Designing a minibinder against a phage antirepressor KilAC domain

The target was a phage antirepressor KilAC domain-containing protein from Eubacteriales, and the sequence used may be just one domain of it.

Target sequence: MNQIASSKNSLLVREVAKVISKSNGIIIGEKRLYEKLRVWGLVFKNSTEPKQFAVEKGYLETVEGTRETSTGVFTYRTTRVTGKGQEYILKRLLKEEEEQLSMLS

The binder was a 76-residue helical miniprotein, starting from this sequence: QSEEQAKEFQKLYEELEKKYGIGQPLAAAQAIFRLIDKNPEKALEFLEEFEKEYPEEGYAKLIKFLKKIAEEKIAQ

Co-folded model of the target and the binder:
Amino acid sequence: MNQIASSKNSLLVREVAKVISKSNGIIIGEKRLYEKLRVWGLVFKNSTEPKQFAVEKGYLETVEGTRETSTGVFTYRTTRVTGKGQEYILKRLLKEEEEQLSMLS
Amino acid sequence: QSEEQAKEFQKLYEELEKKYGIGQPLAAAQAIFRLIDKNPEKALEFLEEFEKEYPEEGYAKLIKFLKKIAEEKIAQ
């Protein structure tokens, strides 16, 4: 069974970085993965907010949560990576590796 | 590649990242590391080019590590 198949199985960007690192031997943490997402045009440059393209393609989604504070209950928005987005990210990272190797020759 | 090799590579990678910052040398080194299992002979070719392109002493330990595991893979 595919471990990443639907938006029900979406992950935080930090979690995607851990999965990719563990299963593929690619060294990438949350900070560097967000930098990739920004360079690829999936996330706004000074933000964790998905761009419309990423949402329309089904790669990223925003999930609302709530938290209690001293002044009330507030909502917050969290970026998650869909199963389709996880597959896209892995494929693109692997393609970039091939490109890096070609630059040395 | 073993988990032990991956942990050692990550340690060397992070040391160099802290010292020199993110850049093309570390991206290339990661790509070479992942290539070793598929094509260790080609990985050695890329390491020769890497060494020419980045002759800095700071990369010597990383280059030696990658050459060692590529040579071990070829010998299998």
């Amino acid at each position: 069974m595919n471990q990443i198949a639907s938006s029900k199985n979406s992950l935080l960007v930090r979690e995607v970085a851990k999965v990719i690192s563990k299963s593929n031997g690619i060294i990438i943490g949350e900070k560097r993965l967000y930098e990739k997402l920004r360079v690829w045009g999936l996330v706004f440059k000074n933000s964790t907010e998905p761009k419309q393209f990423a949402v329309e393609k089904g790669y990223l989604e925003t999930v609302e949560g709530t938290r209690e504070t001293s002044t009330g209950v507030f909502t917050y928005r969290t970026t998650r990576v869909t199963g389709k987005g996880q597959e896209y990210i892995l494929k693109r990272l692997l393609k970039e590796e091939e490109e890096q190797l070609s630059m040395l020759s | 590649q073993s988990e032990e090799q991956a942990k050692e590579f990550q340690k060397l990678y992070e040391e160099l990242e802290k010292k020199y910052g993110i850049g093309q040398p570390l991206a290339a080194a990661q790509a070479i590391f992942r290539l070793i299992d598929k094509n260790p002979e080609k990985a050695l070719e890329f390491l020769e080019e890497f060494e020419k392109e980045y002759p800095e002493e700071g990369y010597a330990k990383l280059i030696k590590f990658l050459k060692k595991i590529a040579e071990e893979k070829i010998a299998q």

The site had two main parts. One was the target's loop G25, I26 and I27, flanked by N24 and R32. The other was its C-terminal helix, which presented E97, Q100, L101 and L104. The binder's first helix lay against the loop, its third against the C-terminal helix, and its second reached both.

Every structure and binding effect described here is a prediction model's presumably sensible estimate, and none was measured. Each design made one mutation in the binder and was compared with the current lead, initially the starting sequence.

F46Y left the binder about as likely to bind, by the model, and was not kept. On the binder's third helix, tyrosine rested against the target's L101 and L104 just as phenylalanine had. The added hydroxyl found no apparent use.

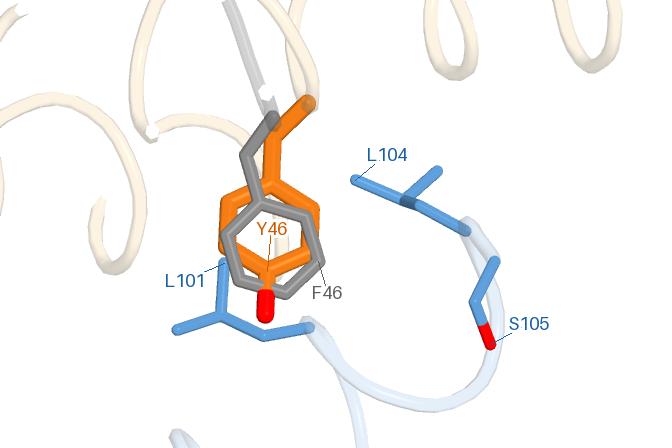
F46Y beside the target's L101, L104 and S105, with the old side chain in gray, the new one in orange and target residues in blue. Only one of the repeated predictions is pictured each time, with dashes for its possible hydrogen bonds; a bond that most other predictions lack is treated as absent in the text.

F46G made binding less likely in the model, so the starting sequence stayed in front. With the ring that had covered the target's L101 and L104 gone, the binder could not be placed reliably. Glycine offers no side chain for packing and also tends to weaken helices, and either could have mattered.

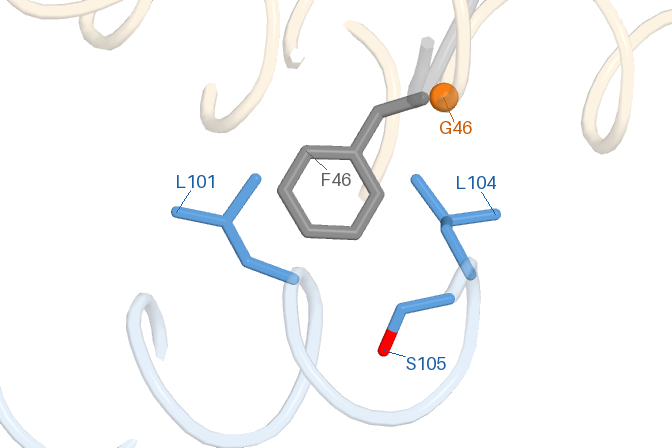
F46G near the target's L101, L104 and S105.

E49L raised the predicted likelihood of binding and became the current lead. Both the old and new residues on helix 3 touched the target's L104. The gain probably came from a better chemical match, since leucine can cover another leucine without bringing a charge next to it.

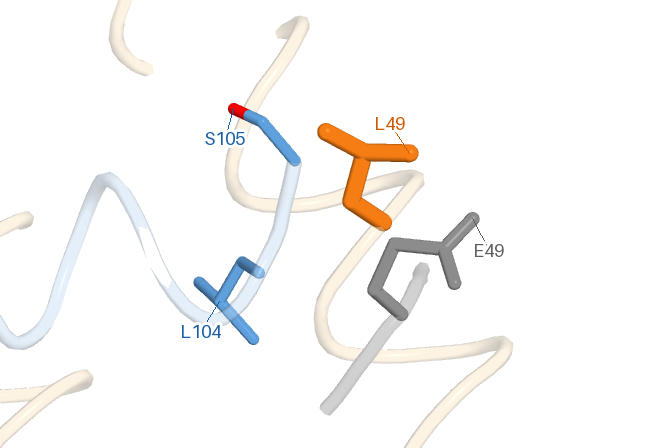
E49L alongside the target's L104 and S105.

With A6F, the model judged the binder more likely to bind, and the mutation was carried forward. Alanine, early in helix 1, had made no consistent contact. Phenylalanine reached the target's G25, I26 and I27. Glycine leaves its backbone exposed, which plausibly gave the flat ring room to settle beside the isoleucines.

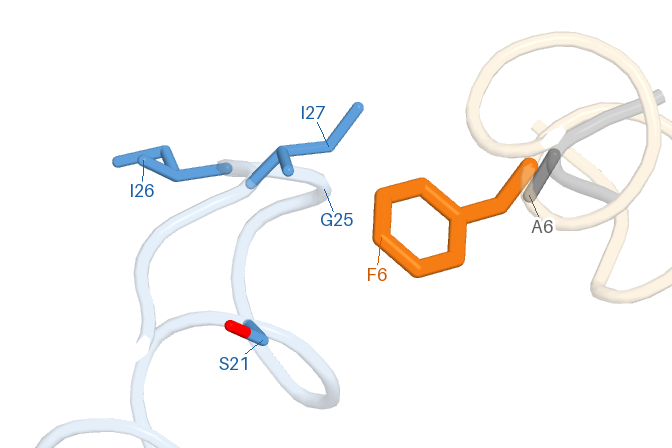
A6F with the target's S21, G25, I26 and I27.

I22P also came out more likely to bind, by the model, and joined the current lead. Isoleucine, in the loop between the binder's first two helices, had leaned on the target's R32, whereas proline only grazed it. The contacts did not explain the gain, though proline may have steadied the binder's loop by restricting its backbone.

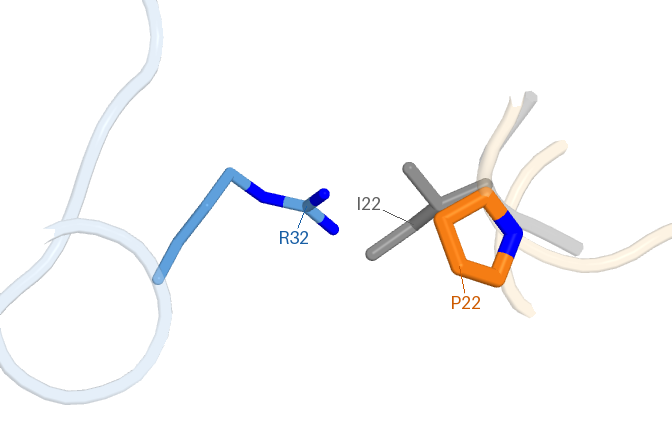
I22P next to the target's R32.

F9Y lowered the modelled chance of binding and was dropped. Either ring on helix 1 lay against the target's I27, so the contacts gave no clear cause. Perhaps the hydroxyl sat in nonpolar surroundings without a hydrogen-bond partner.

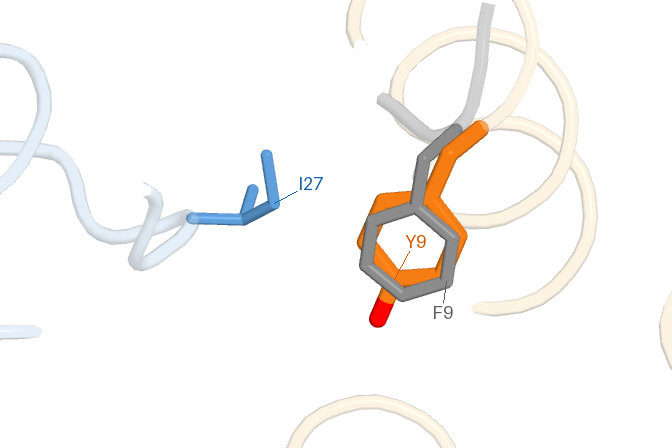
F9Y against the target's I27.

F46L made no appreciable difference to predicted binding, and phenylalanine was retained. Leucine touched the target's L104 and S105 instead of L101 and L104, while the binder's I32 picked up L104. Taken with tyrosine and glycine, this suggested that position 46 needed hydrophobic bulk but not necessarily a ring.

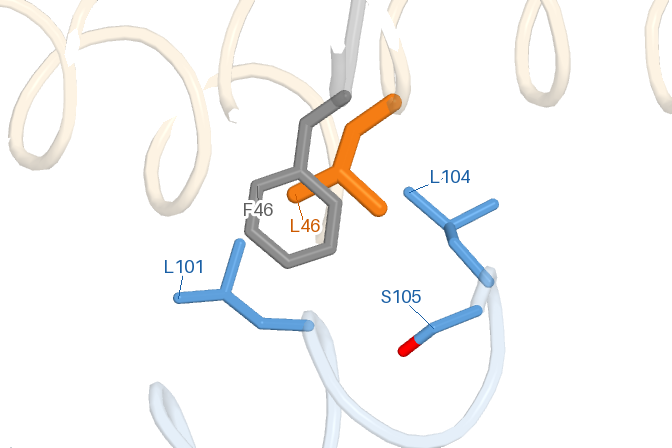
F46L among the target's L101, L104 and S105.

A27I was more likely to bind, according to the model, and took over as the current lead. On helix 2, alanine had touched only the target's Q100, and isoleucine extended to E97 too. Although these residues are polar, their carbon stems offer a surface for hydrophobic packing, which may account for the gain. Neighbouring contacts shifted as well: the binder's Q24 met Q100 and its F50 met L104, while its A28 eased off L104 and its R34 off I26.

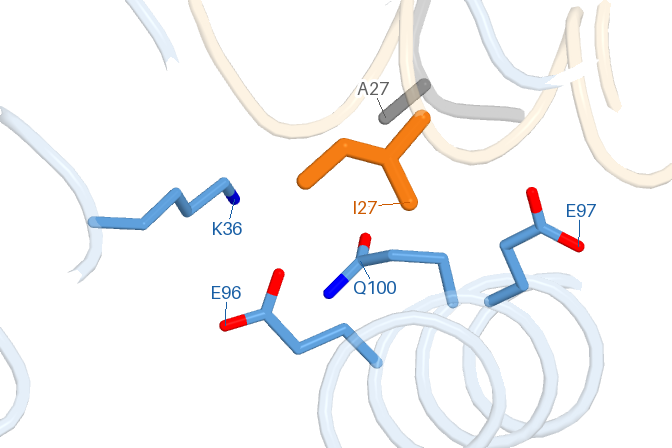
A27I facing the target's K36, E96, E97 and Q100.

E53D left the binder far less likely to bind in the model and was discarded. Glutamate on helix 3 had come to rest against the target's L104, which the shorter aspartate scarcely reached. New contacts from the binder's Q24 to the target's Q100, and from its Q30 to the target's I27, did not compensate. The charge was unchanged, so lost reach and aspartate's poorer fit in helices were the likely causes.

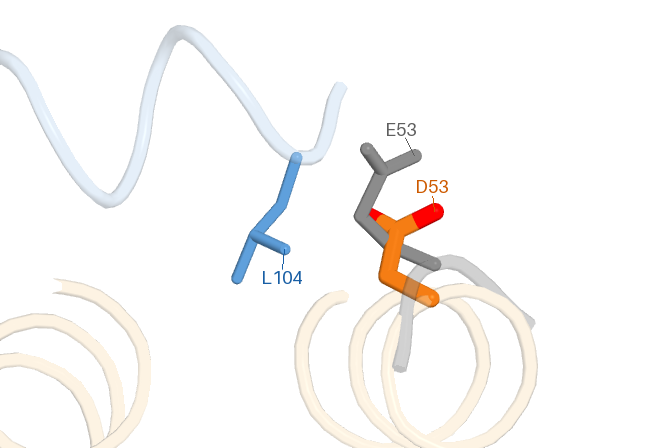
E53D near the target's L104.

Q30N improved the predicted odds of binding and was adopted. Glutamine on helix 2 had touched the target's I26 and hydrogen-bonded to E97 and to the backbone of the target's I27. Asparagine kept the I26 contact and the backbone bond, but exchanged E97 for the backbone of G25. The binder's P22 also settled onto the target's R32. The shorter amide seemed well spaced to grip the loop's main chain, whose polar groups need partners when buried.

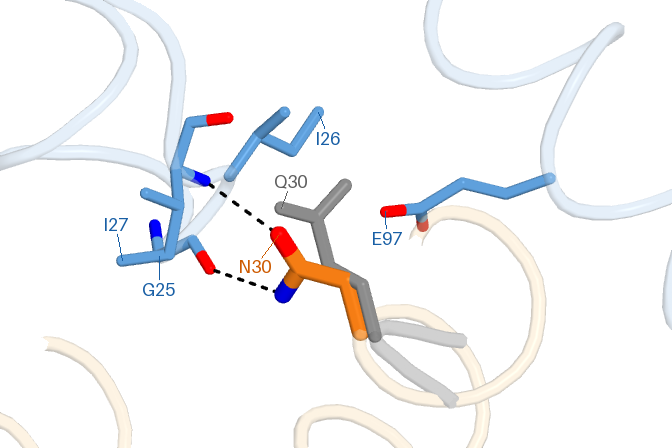
Q30N with the target's G25, I26, I27 and E97.

N30L was much less likely to bind, by the model, so asparagine stayed. Leucine lay against the target's I26 and E97 but could form neither backbone hydrogen bond. A side chain of similar size was apparently no substitute for the amide.

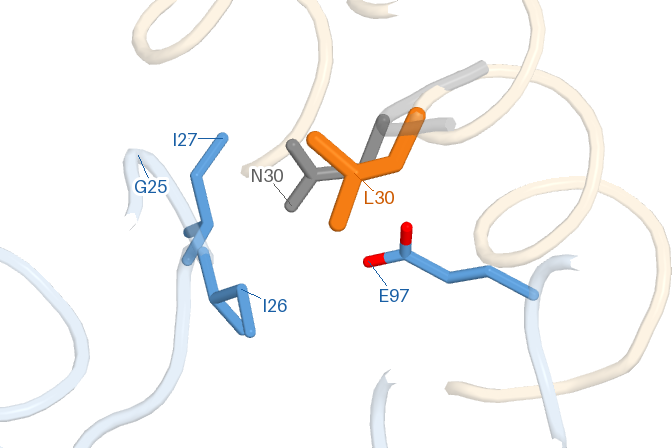
N30L beside the target's G25, I26, I27 and E97.

For Y13L, the modelled likelihood of binding fell sharply, and the current lead stood. Leucine on helix 1 still touched the target's I27, as tyrosine had. However, the binder's R34 lost its hydrogen bond to the backbone of the target's N24 and its packing against E97. The larger ring may have held the loop in a position that served other contacts.

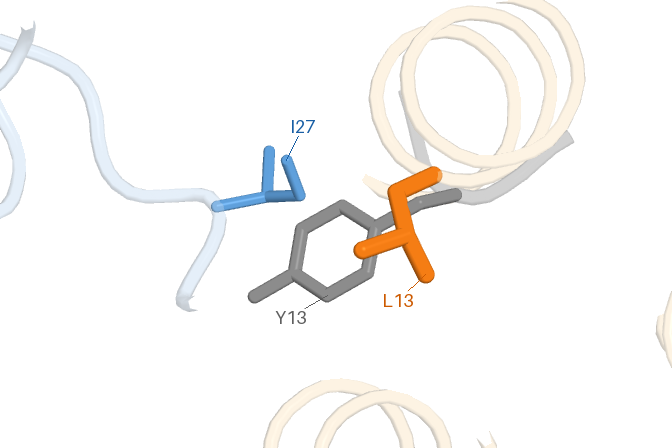
Y13L next to the target's I27.

R34E made the binder far less likely to bind, as modelled, and was rejected. Arginine on helix 2 had linked both parts of the site, hydrogen-bonding to the target's N24 backbone, lying along G25, I26 and E97, and forming a salt bridge with E97. With glutamate, the model found no convincing arrangement of the complex. The mutation presumably removed those links and set a negative charge against the acidic E97.

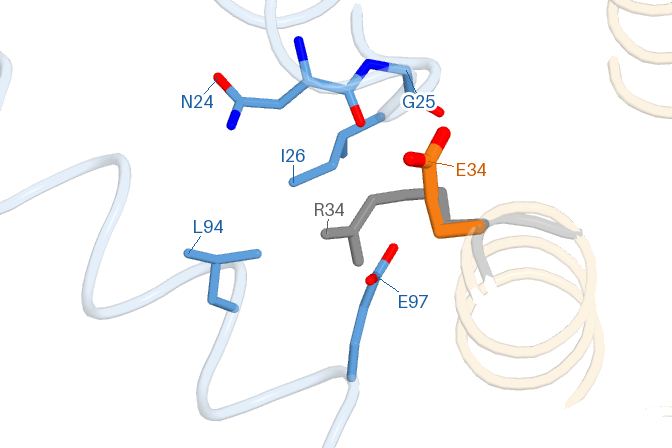
R34E, overlaid on the earlier design's pose, with the target's N24, G25, I26, L94 and E97.

A28V reduced the predicted chance of binding and was not carried forward. Alanine on helix 2 had only brushed the target's Q100, L101 and L104, and valine pressed on all of them. The binder's Q24 gained a hydrogen bond to Q100, but its R34 lost packing on E97 and its F50 lost L104. Extra bulk may have wedged the helices apart, showing how local contact can come at a cost elsewhere.

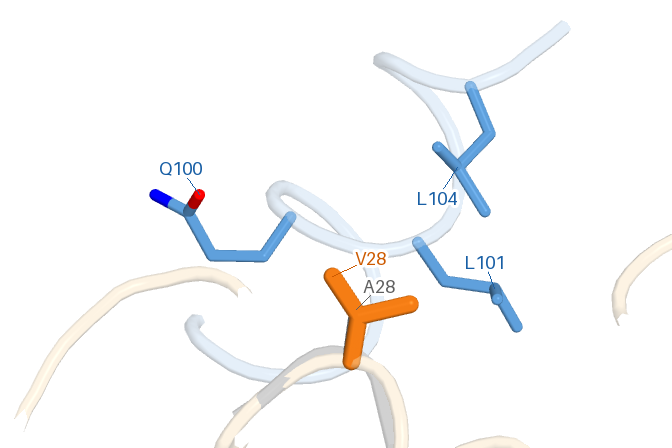
A28V opposite the target's Q100, L101 and L104.

The binder's I27Q was less likely to bind, by the model, and isoleucine remained. Glutamine still touched the target's Q100 but traded packing on E97 for a hydrogen bond to E96. The binder's A28 gained Q100 and its N30 gained E97, while its R34 lost packing on E97. As with alanine, the position seemed to do less well without a sizeable nonpolar side chain, perhaps because water competes for an exposed hydrogen bond.

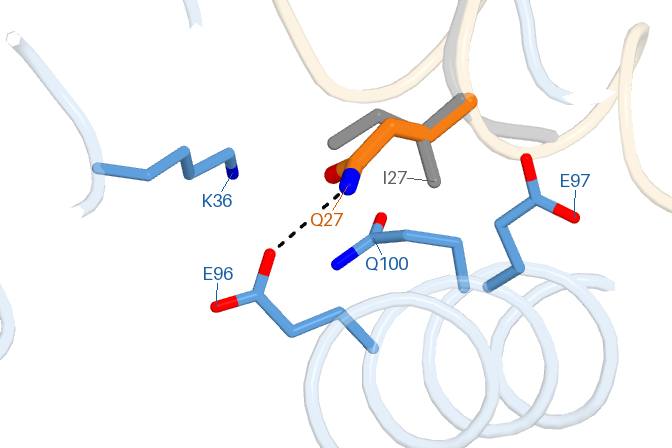
The binder's I27Q with the target's K36, E96, E97 and Q100.

F6S caused a large drop in the modelled likelihood of binding and was set aside. The ring had been covering the target's G25 and I27, whereas serine made no lasting contact, and the binder's N30 also slipped off the target's I26. Like the original alanine, serine was probably too small to reach the loop.

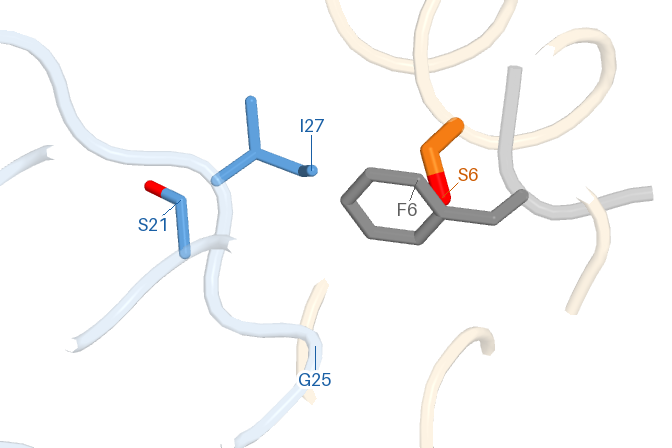
F6S near the target's S21, G25 and I27.

With N30K, the binder was predicted to be far less likely to bind, leaving the current lead unchanged. No dependable placement emerged once lysine replaced the amide that had bonded to the target's G25 and I27. Lysine is long, charged and unable to accept a hydrogen bond, so it probably fitted this backbone poorly, even with the acidic E97 nearby.

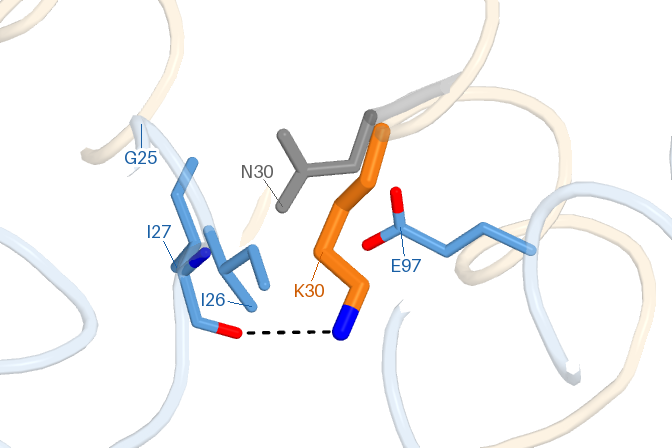
N30K with the target's G25, I26, I27 and E97.

N30A, too, was much less likely to bind in the model and was not kept. Alanine gave up the backbone bonds and the target's I26, and only skimmed E97. The binder's A28 gained Q100, but its P22 lost R32 and its R34 lost packing on E97. Because even a small replacement fared badly, missing hydrogen bonds explained the losses at this position better than crowding alone.

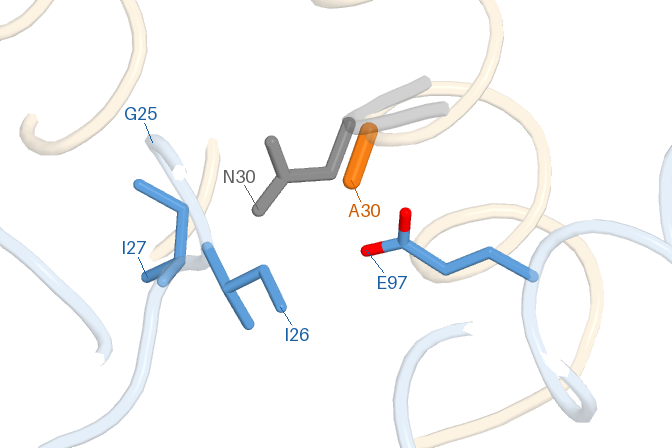
N30A near the target's G25, I26, I27 and E97.

The best design overall carried A6F/I22P/A27I/Q30N/E49L. The model placed its interface confidently and judged it far more likely to bind than the starting binder.

Final sequence: QSEEQFKEFQKLYEELEKKYGPGQPLIAANAIFRLIDKNPEKALEFLELFEKEYPEEGYAKLIKFLKKIAEEKIAQ

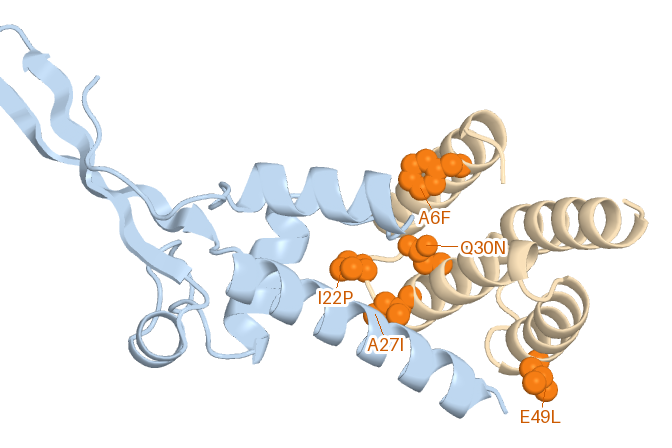
The whole final complex, with the target in pale blue, the binder in pale orange and the side chains that differ from the start as orange spheres.

For this target, the predictions favored a binder that combined hydrophobic cover with precise polar contacts. At the target's G25 to I27 loop, they favored aromatic rings at binder positions 6, 9 and 13, with phenylalanine preferred to tyrosine at 9. They also favored asparagine at 30 to bond with the loop's backbone, and arginine at 34 to join that backbone to the target's E97. Near the target's R32, proline was preferred to isoleucine at binder position 22. Along the target's C-terminal helix, the model favored isoleucine at binder position 27, a small residue at 28, a bulky hydrophobic residue at 46, leucine at 49 and the reach of glutamate at 53. The changes to avoid, by these predictions, were shrinking 6, 13 or 53, stripping 46 to glycine, enlarging 28, making 27 polar, removing the amide at 30 and reversing the charge at 34.